User: The target is the integrase SAM-like N-terminal domain-containing protein from Iocasia fonsfrigidae, possibly just one domain of it.

Target sequence: MWFMTVFKEKMIQDMKLRNFSSRTQVCYLRHIEHFENFFDSDADSLNSDHIREFLAHAIDVRNLSTGYVNQAYSALRFFFESTLDQHWDIKYIPKVKKQKKLPVILSKKEIQAIFDRVNNLKHKGY

Starting minibinder, 74 residues: SLSAKEIEFALRIMARYEEQGIELTDEDEDRLMKFIEEAGLDGFNFENEEEEYRYFNRLFDEFMAQYRKAAAEN

Co-folded model of the target and the binder:
Amino acid sequence: MWFMTVFKEKMIQDMKLRNFSSRTQVCYLRHIEHFENFFDSDADSLNSDHIREFLAHAIDVRNLSTGYVNQAYSALRFFFESTLDQHWDIKYIPKVKKQKKLPVILSKKEIQAIFDRVNNLKHKGY
Amino acid sequence: SLSAKEIEFALRIMARYEEQGIELTDEDEDRLMKFIEEAGLDGFNFENEEEEYRYFNRLFDEFMAQYRKAAAEN
Repeated sequence: MWFMTVFKEKMIQDMKLRNFSSRTQVCYLRHIEHFENFFDSDADSLNSDHIREFLAHAIDVRNLSTGYVNQAYSALRFFFESTLDQHWDIKYIPKVKKQKKLPVILSKKEIQAIFDRVNNLKHKGY
Repeated sequence: SLSAKEIEFALRIMARYEEQGIELTDEDEDRLMKFIEEAGLDGFNFENEEEEYRYFNRLFDEFMAQYRKAAAEN
């Protein structure tokens, strides 16, 4: 795709209205694009189940830092809440804490199911 | 501060680096954003997608040359 979708262009406008730095704007948009690439779908067509799956994969399969995952969380929350004007269910998509205990825990079985779903994306689109 | 078009170009240049297996450092990303800002894309009104694509490719090639030169001077 040569240029950004209408919703990502709106996201830029929304970030500028809140005086986000250019570095933050680029960072947030890269997280949105990684989210889209993960599901091979435009982000505005995805929902809270996809958000949860993406963040869980970043934690448990990619072993990305809490800081990185929370940046992805912030970018996704901004996009869905501010740009798409959708409700963000904090209880369903909680922020990842740098803790000894995992407040959102996926079993190895659940992680494998998420991984299997990613492998089937082009077949089912989810 | 980058305009919307400059943000788009920065993002696309970074994505192309990623496709080539090149990981930019935070410092490299800052240099890229400054490079794009200095190119003066703000308010550009390209006649068509082909003109925009040619300009994008020129900026990508120019920054890649800077990147490679810096790496060689390491």

Where do the two meet?

Expert: The target offers an N-terminal loop, with M1, W2 and M4, and a helical surface that includes I12, K16, S22, R23, V26, L29, R30, E33 and H34. Binder helix 1 lies across this surface, helix 2 faces target R23, and helix 3 meets target W2. All structures and effects here come from computation, not experiment.

User: Taking the starting binder as the running best, what does L11G+E18Q do?

Expert: It is expected to reduce affinity sharply. Binder L11 rests against target L29, R30 and E33, while binder E18 forms a salt bridge with target R30 and a hydrogen bond with H34. Glycine removes the leucine side chain and glutamine removes the charge. Either could matter, but the variant has no reliable placement on the target to inspect.

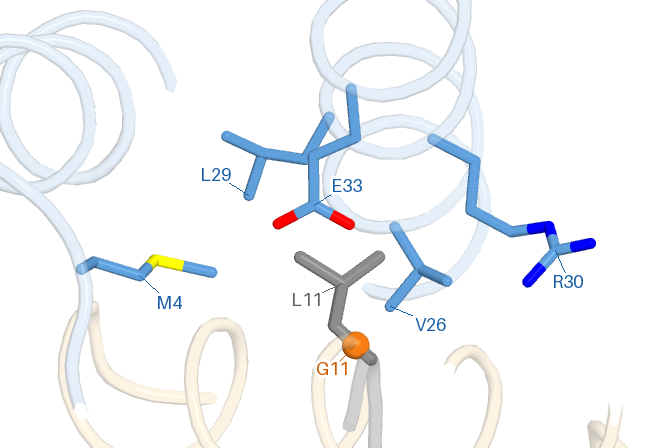
L11G is overlaid on the earlier pose near target L29, R30 and E33, with the old side chain gray, the new one orange and target residues blue. Each close-up shows one of several predicted models, with close polar atoms joined by dashes; the text goes by what most predictions agree on, which may be fewer bonds.

User: What about A4E+E8L+M33A+N45D?

Expert: This step is computed to be highly unfavorable, and its binding geometry is uncertain. Originally, binder A4 grazes target I12 and K16, E8 lies against target M4, M33 leans on target R23, and N45 has no lasting contact. Shortening M33 or putting a charge beside target I12 might hurt, but the causes cannot be separated.

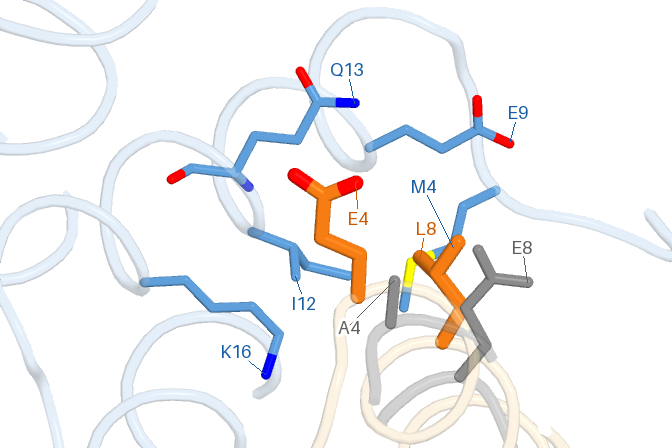
E8L and A4E are overlaid on the earlier pose near target M4, E9, I12 and K16.

User: How does S3K+F56E fare?

Expert: By the model, it is much less likely to bind. Binder position 3 only brushes target K16, whether serine or lysine. F56E loses its contact with target W2, and binder E52 and Y53 lose theirs too. A carboxylate is a poor substitute for an aromatic ring beside tryptophan, so F56E is the likelier cause.

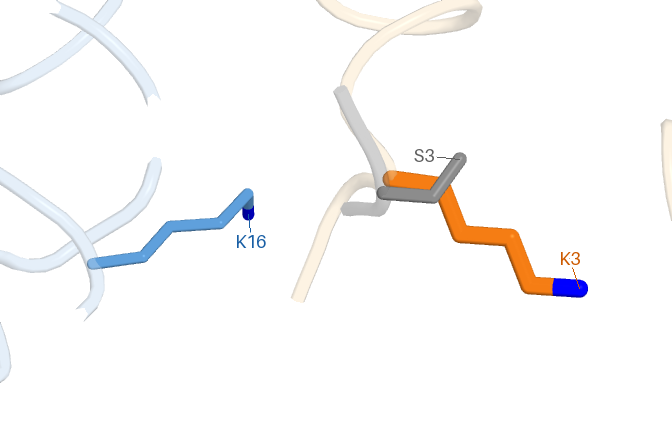
S3K is shown beside target K16.

User: And I7K+L11M?

Expert: The pair is expected to reduce affinity greatly, leaving no dependable pose. Binder I7 nestles among target I12, S22, Q25 and V26, where lysine would bring a charge into uncharged surroundings. Methionine keeps position 11 hydrophobic but alters its shape against target L29, so it may also contribute.

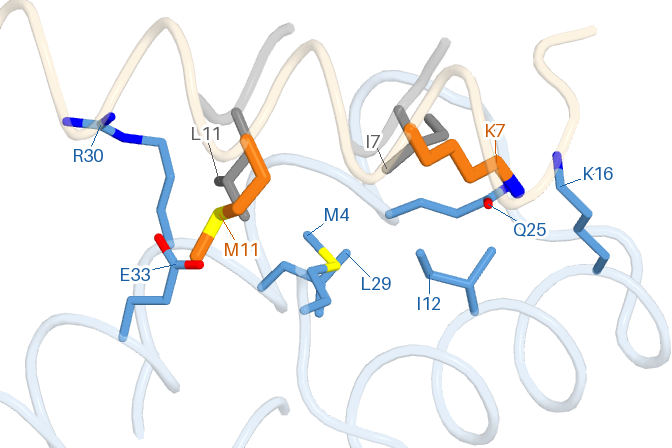
L11M and I7K are overlaid on the earlier pose near target I12, Q25, L29 and R30.

User: What happens with L11K+R12V?

Expert: The result is computed to be strongly unfavorable, and the model cannot place the binder with certainty. Lysine would put a positive charge where binder L11 meets target L29 and R30. Binder R12 lies against target W2 and hydrogen-bonds to its backbone, a bond that valine's side chain cannot make.

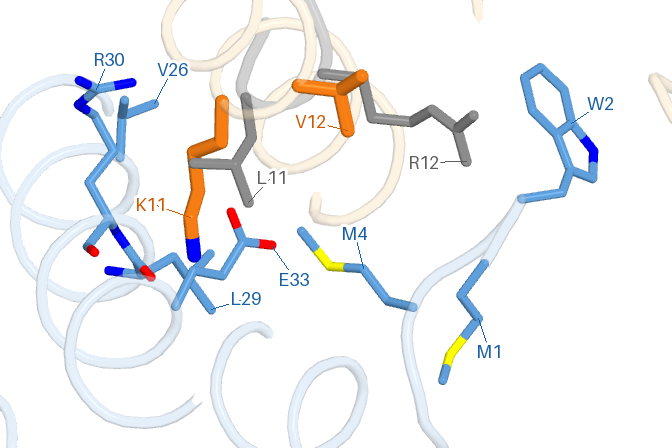
L11K and R12V are overlaid on the earlier pose near target W2, L29, R30 and E33.

User: What comes of S3Q+I7S+R12W+E49I?

Expert: That variant is far less likely to bind, by the model, and has no trustworthy pose. Binder S3 is peripheral, but serine at 7 would offer little to target I12 and V26. Binder R12 and E49 both touch target W2, so that region changes too, and blame cannot be assigned.

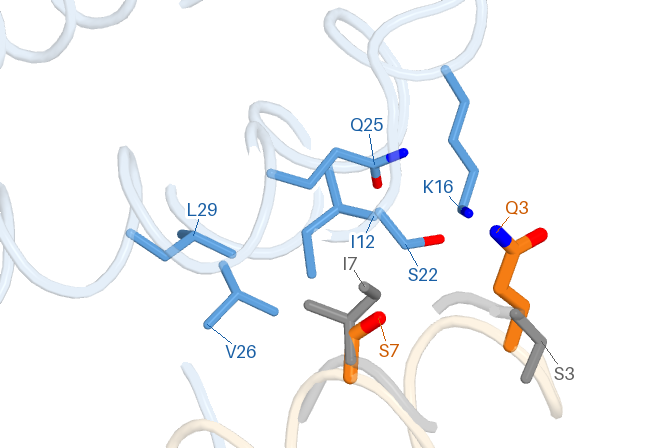
I7S and S3Q are overlaid on the earlier pose near target I12, K16, Q25 and V26.

User: How about I7Y+R12E?

Expert: These changes are expected to reduce affinity substantially. Tyrosine may be too bulky for binder I7's place beside target Q25 and V26, and glutamate lacks the donor group that binder R12 offers the backbone of target W2. Both explanations are tentative, since no convincing complex emerges.

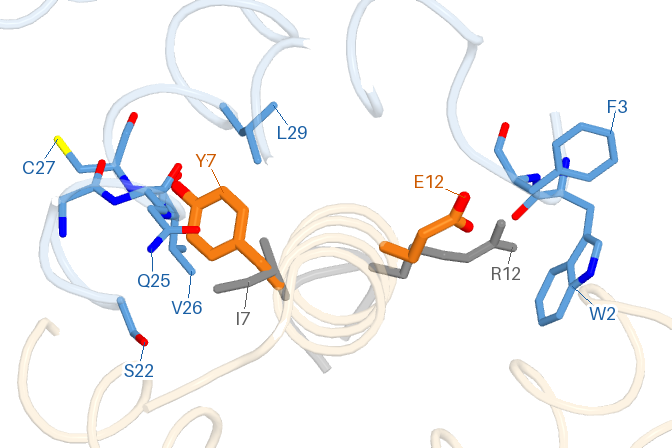
I7Y and R12E are overlaid on the earlier pose near target W2, Q25 and V26.

User: What does L2Y+L11K give?

Expert: It is computed to be very unfavorable, with the binder's position unresolved. Binder L2 touches target S22 and makes backbone hydrogen bonds with target K16 and S22, which tyrosine could in principle keep. L11K again brings a like charge toward target R30, though it has not been seen alone.

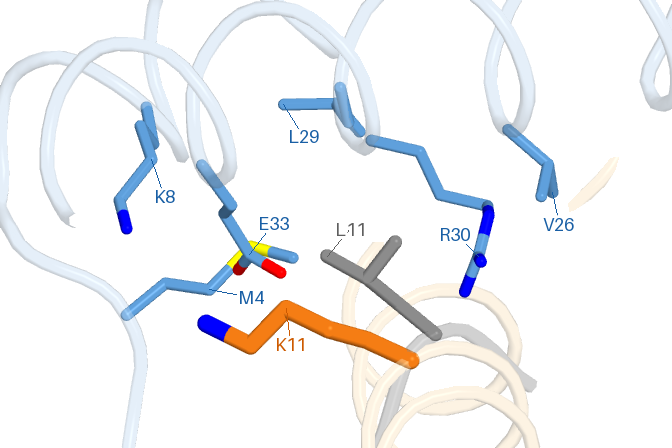
L11K is overlaid on the earlier pose near target V26, L29, R30 and E33.

User: And L11N+E18Q?

Expert: By the model, binding is much less likely, and no pose is credible. Asparagine is close to leucine in size but polar, which probably suits target L29 poorly. As in the glycine variant, binder E18 also loses the charge that pairs with target R30, so the two effects remain entangled.

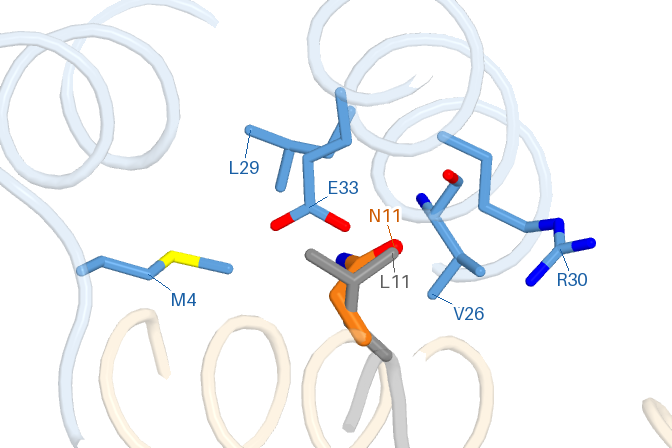
L11N is overlaid on the earlier pose near target L29, R30 and E33.

User: What is the effect of S3N+E8G?

Expert: Affinity is expected to stay about the same. Binder N3 skims target K16, just as serine does. Glycine at 8 gives up close contact with target M4 but also removes a negative charge near target E9, and binder R12 picks up target F3. These effects may cancel. The starting design remains the running best.

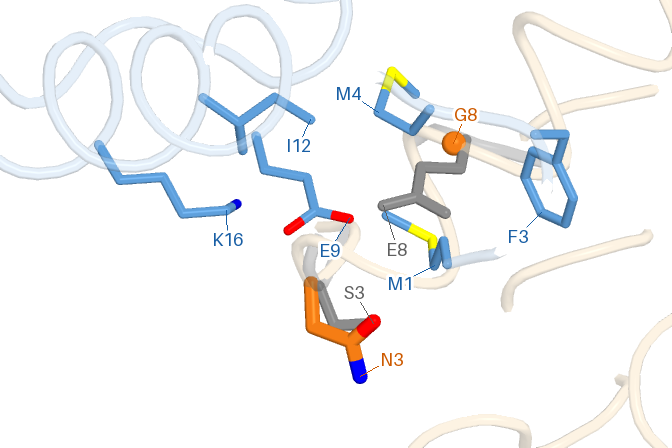
E8G and S3N are shown near target M4, E9 and K16.

User: How does I7M+E8V+D30S+E49N turn out?

Expert: It is computed to be markedly unfavorable. The binder shifts: M7 trades target S22 for L29, V8 touches target W2 as well as M4, and S1 hydrogen-bonds to target K16. However, D30S loses the salt bridge to target R23, and E49N lets go of target W2 and F3. Those losses plausibly outweigh the new contacts.

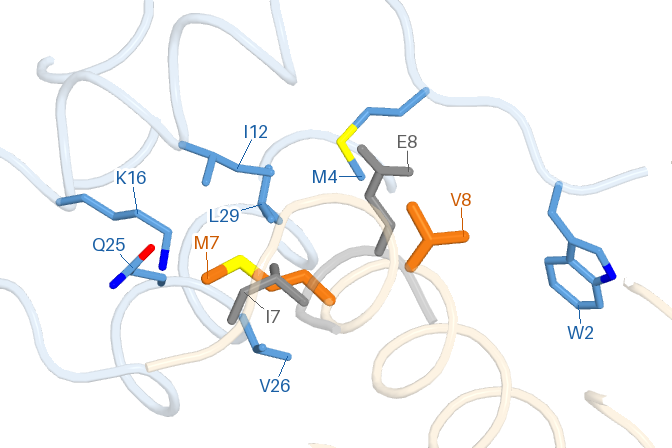
I7M and E8V are shown near target W2, M4, I12, V26 and L29.

User: What about S1E+E8K+A10F+E18Q?

Expert: This step is expected to reduce affinity steeply. Binder E1 hydrogen-bonds to target S22, K8 pairs with target E9, F10 settles on target V26, and A15 reaches target W2. Yet binder I7 and M14 lose target V26, perhaps crowded out by the phenylalanine. Binder E52 leaves target W2, and E18Q gives up target R30 and H34. Attractive new contacts evidently need not make up for disrupted ones.

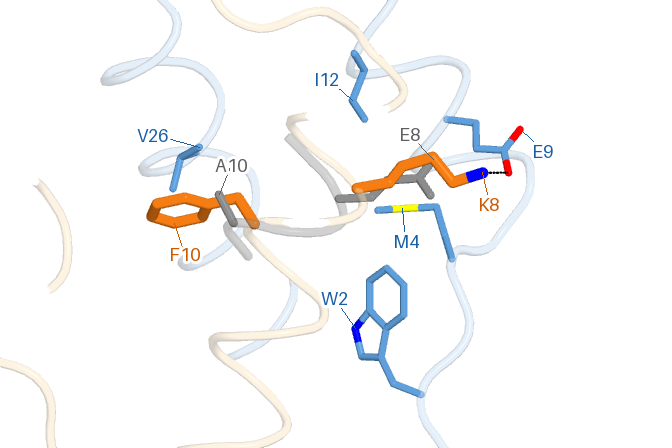
E8K and A10F are shown near target M4, E9 and V26.

User: And E8N+N48S?

Expert: The pair is computed to be favorable and becomes the running best. Binder N8 keeps the contact with target M4 without placing a negative charge near target E9, and binder F9 now reaches target W2. Relieving repulsion while retaining contact could explain why this fares better than the glycine variant. Binder position 48 stays clear of the target, though an indirect contribution is possible.

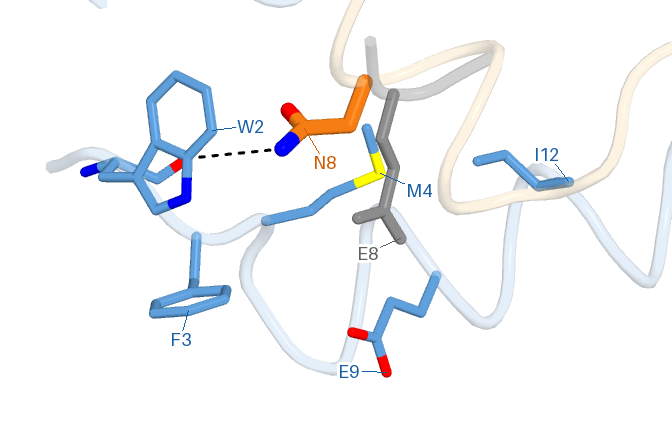
E8N is shown near target W2, M4 and E9.

User: On that background, what does A4I+R12F do?

Expert: It is less likely to bind, by the model. Binder position 4 touches target I12 with either side chain. In the running best, binder R12 lies against target W2 and forms a salt bridge with target E33, whereas phenylalanine only grazes W2. Binder L11 gains target E33, but F9 loses target W2 and M33 loses target R23. The missing arginine is a plausible cause.

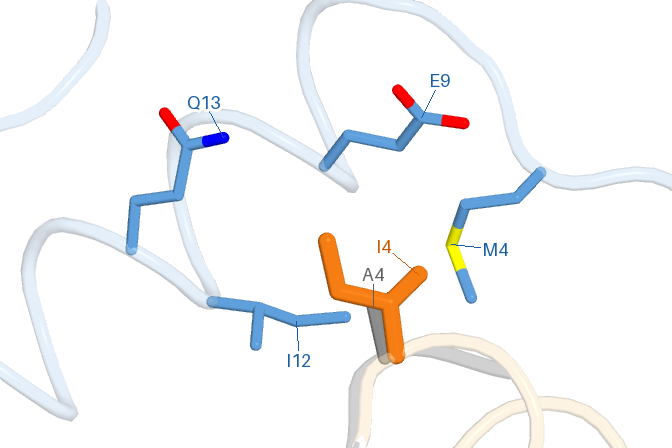
A4I is shown near target M4, E9, I12 and Q13.

User: What happens with N8E+L11A+M33A+F56V?

Expert: Affinity is expected to be heavily reduced. The binder shifts, so that E8 pairs with target K8 but also approaches the like charge of target E33. Binder A11 still touches target L29 and R30, and helix 1 gains contacts elsewhere. However, M33A loses target R23 and V26, while F56V and binder E52 lose target W2. The smaller side chains seem to loosen helices 2 and 3 from the target.

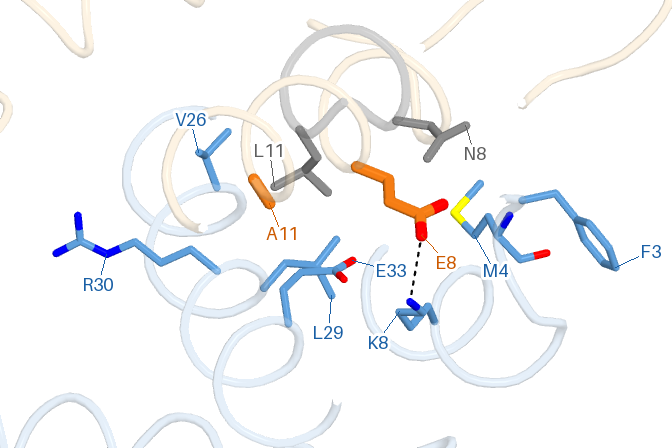
N8E and L11A are shown near target M4, K8, L29, R30 and E33.

User: How does K5R+A15L+M33V+E47K fare?

Expert: It is expected to enhance affinity, and these changes join E8N+N48S in the running best. Binder L15 reaches target E33, which alanine does not. Binder V33 keeps target R23 and exchanges V26 for S22, while positions 5 and 47 make no persistent contact. Binder S1, A10 and D26 gain contacts with target K16, V26 and R23 respectively, though A4 leaves target I12. A closer fit is a reasonable inference, but no single change can take the credit.

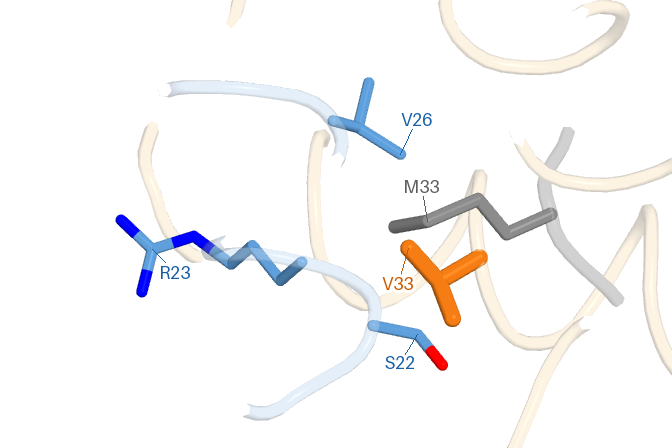
M33V is shown near target S22, R23 and V26.

User: What comes of E23Y+G43S?

Expert: It is computed to be roughly neutral, so the running best stands. Both positions lie in binder loops and have no sustained contact with the target before or after, which fits the lack of effect.

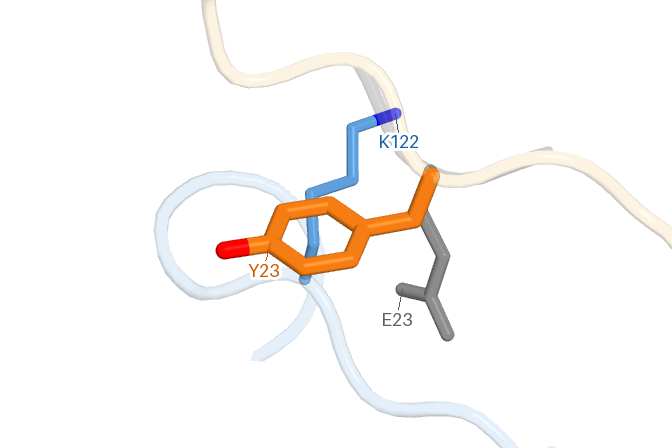
E23Y is shown near target K122, with the old binder overlaid on the new pose.

User: And F9H+R12V+E52Q+Y53R?

Expert: By the model, this variant is far less likely to bind. The pose moves, and F9H loses target W2. R12V touches W2 but gives up target M1 and the salt bridge to E33. Binder Q52 hydrogen-bonds to the W2 backbone and R53 stays against W2, yet binder S1 loses target K16 and M14 loses target R30. Reworking the residues around the tryptophan appears to disturb distant contacts too.

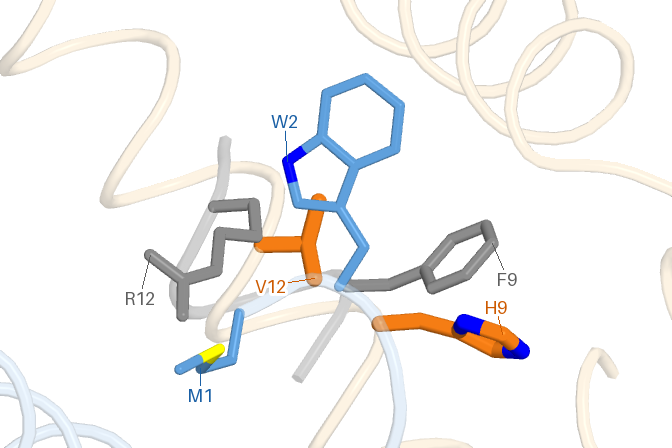
R12V and F9H are shown near target M1 and W2, with the old binder overlaid on the new pose.

User: Which design is best overall?

Expert: The one carrying K5R+E8N+A15L+M33V+E47K+N48S. It is computed to be far more favorable than the start, and its interface is predicted with confidence.

Final sequence: SLSAREINFALRIMLRYEEQGIELTDEDEDRLVKFIEEAGLDGFNFKSEEEEYRYFNRLFDEFMAQYRKAAAEN

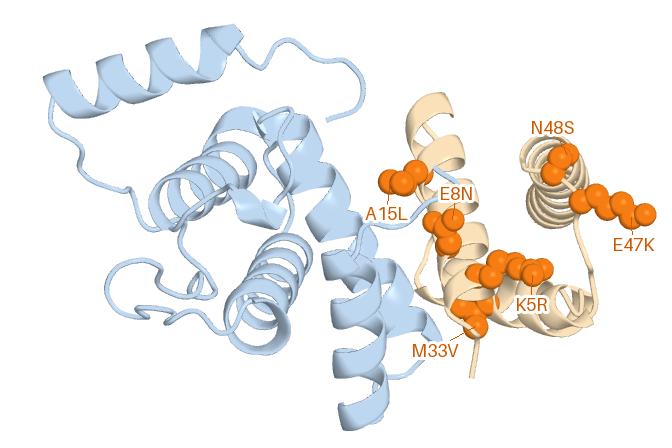
The final complex is shown with the target pale blue, the binder pale orange and the side chains that differ from the start as orange spheres.

User: What does this target want from a binder?

Expert: The predictions favor a hydrophobic face on binder helix 1, with I7 against target I12 and V26, L11 against L29 and R30, a small A10 beside V26, M14 against V26 and R30, and L15 reaching E33. Around target W2, they favor aromatic binder residues F9, Y53 and F56.

Polar contacts complete the predicted interface. Binder R12 pairs with target E33, E18 hydrogen-bonds to target H34, and S1 and L2 hold target K16. Binder D26, E29 and D30 supply negative charge around target R23, with V33 alongside. At binder position 8, neutral asparagine appears to suit target M4 and the nearby E9.

The predictions argue against replacing binder I7, L11 or R12, removing the charge at 18 or 30, shrinking 33 to alanine, adding bulk at 10, or losing the ring at 56. Because every step combines changes, these preferences are inferences from groups of changes, and whether any design really binds is unknown.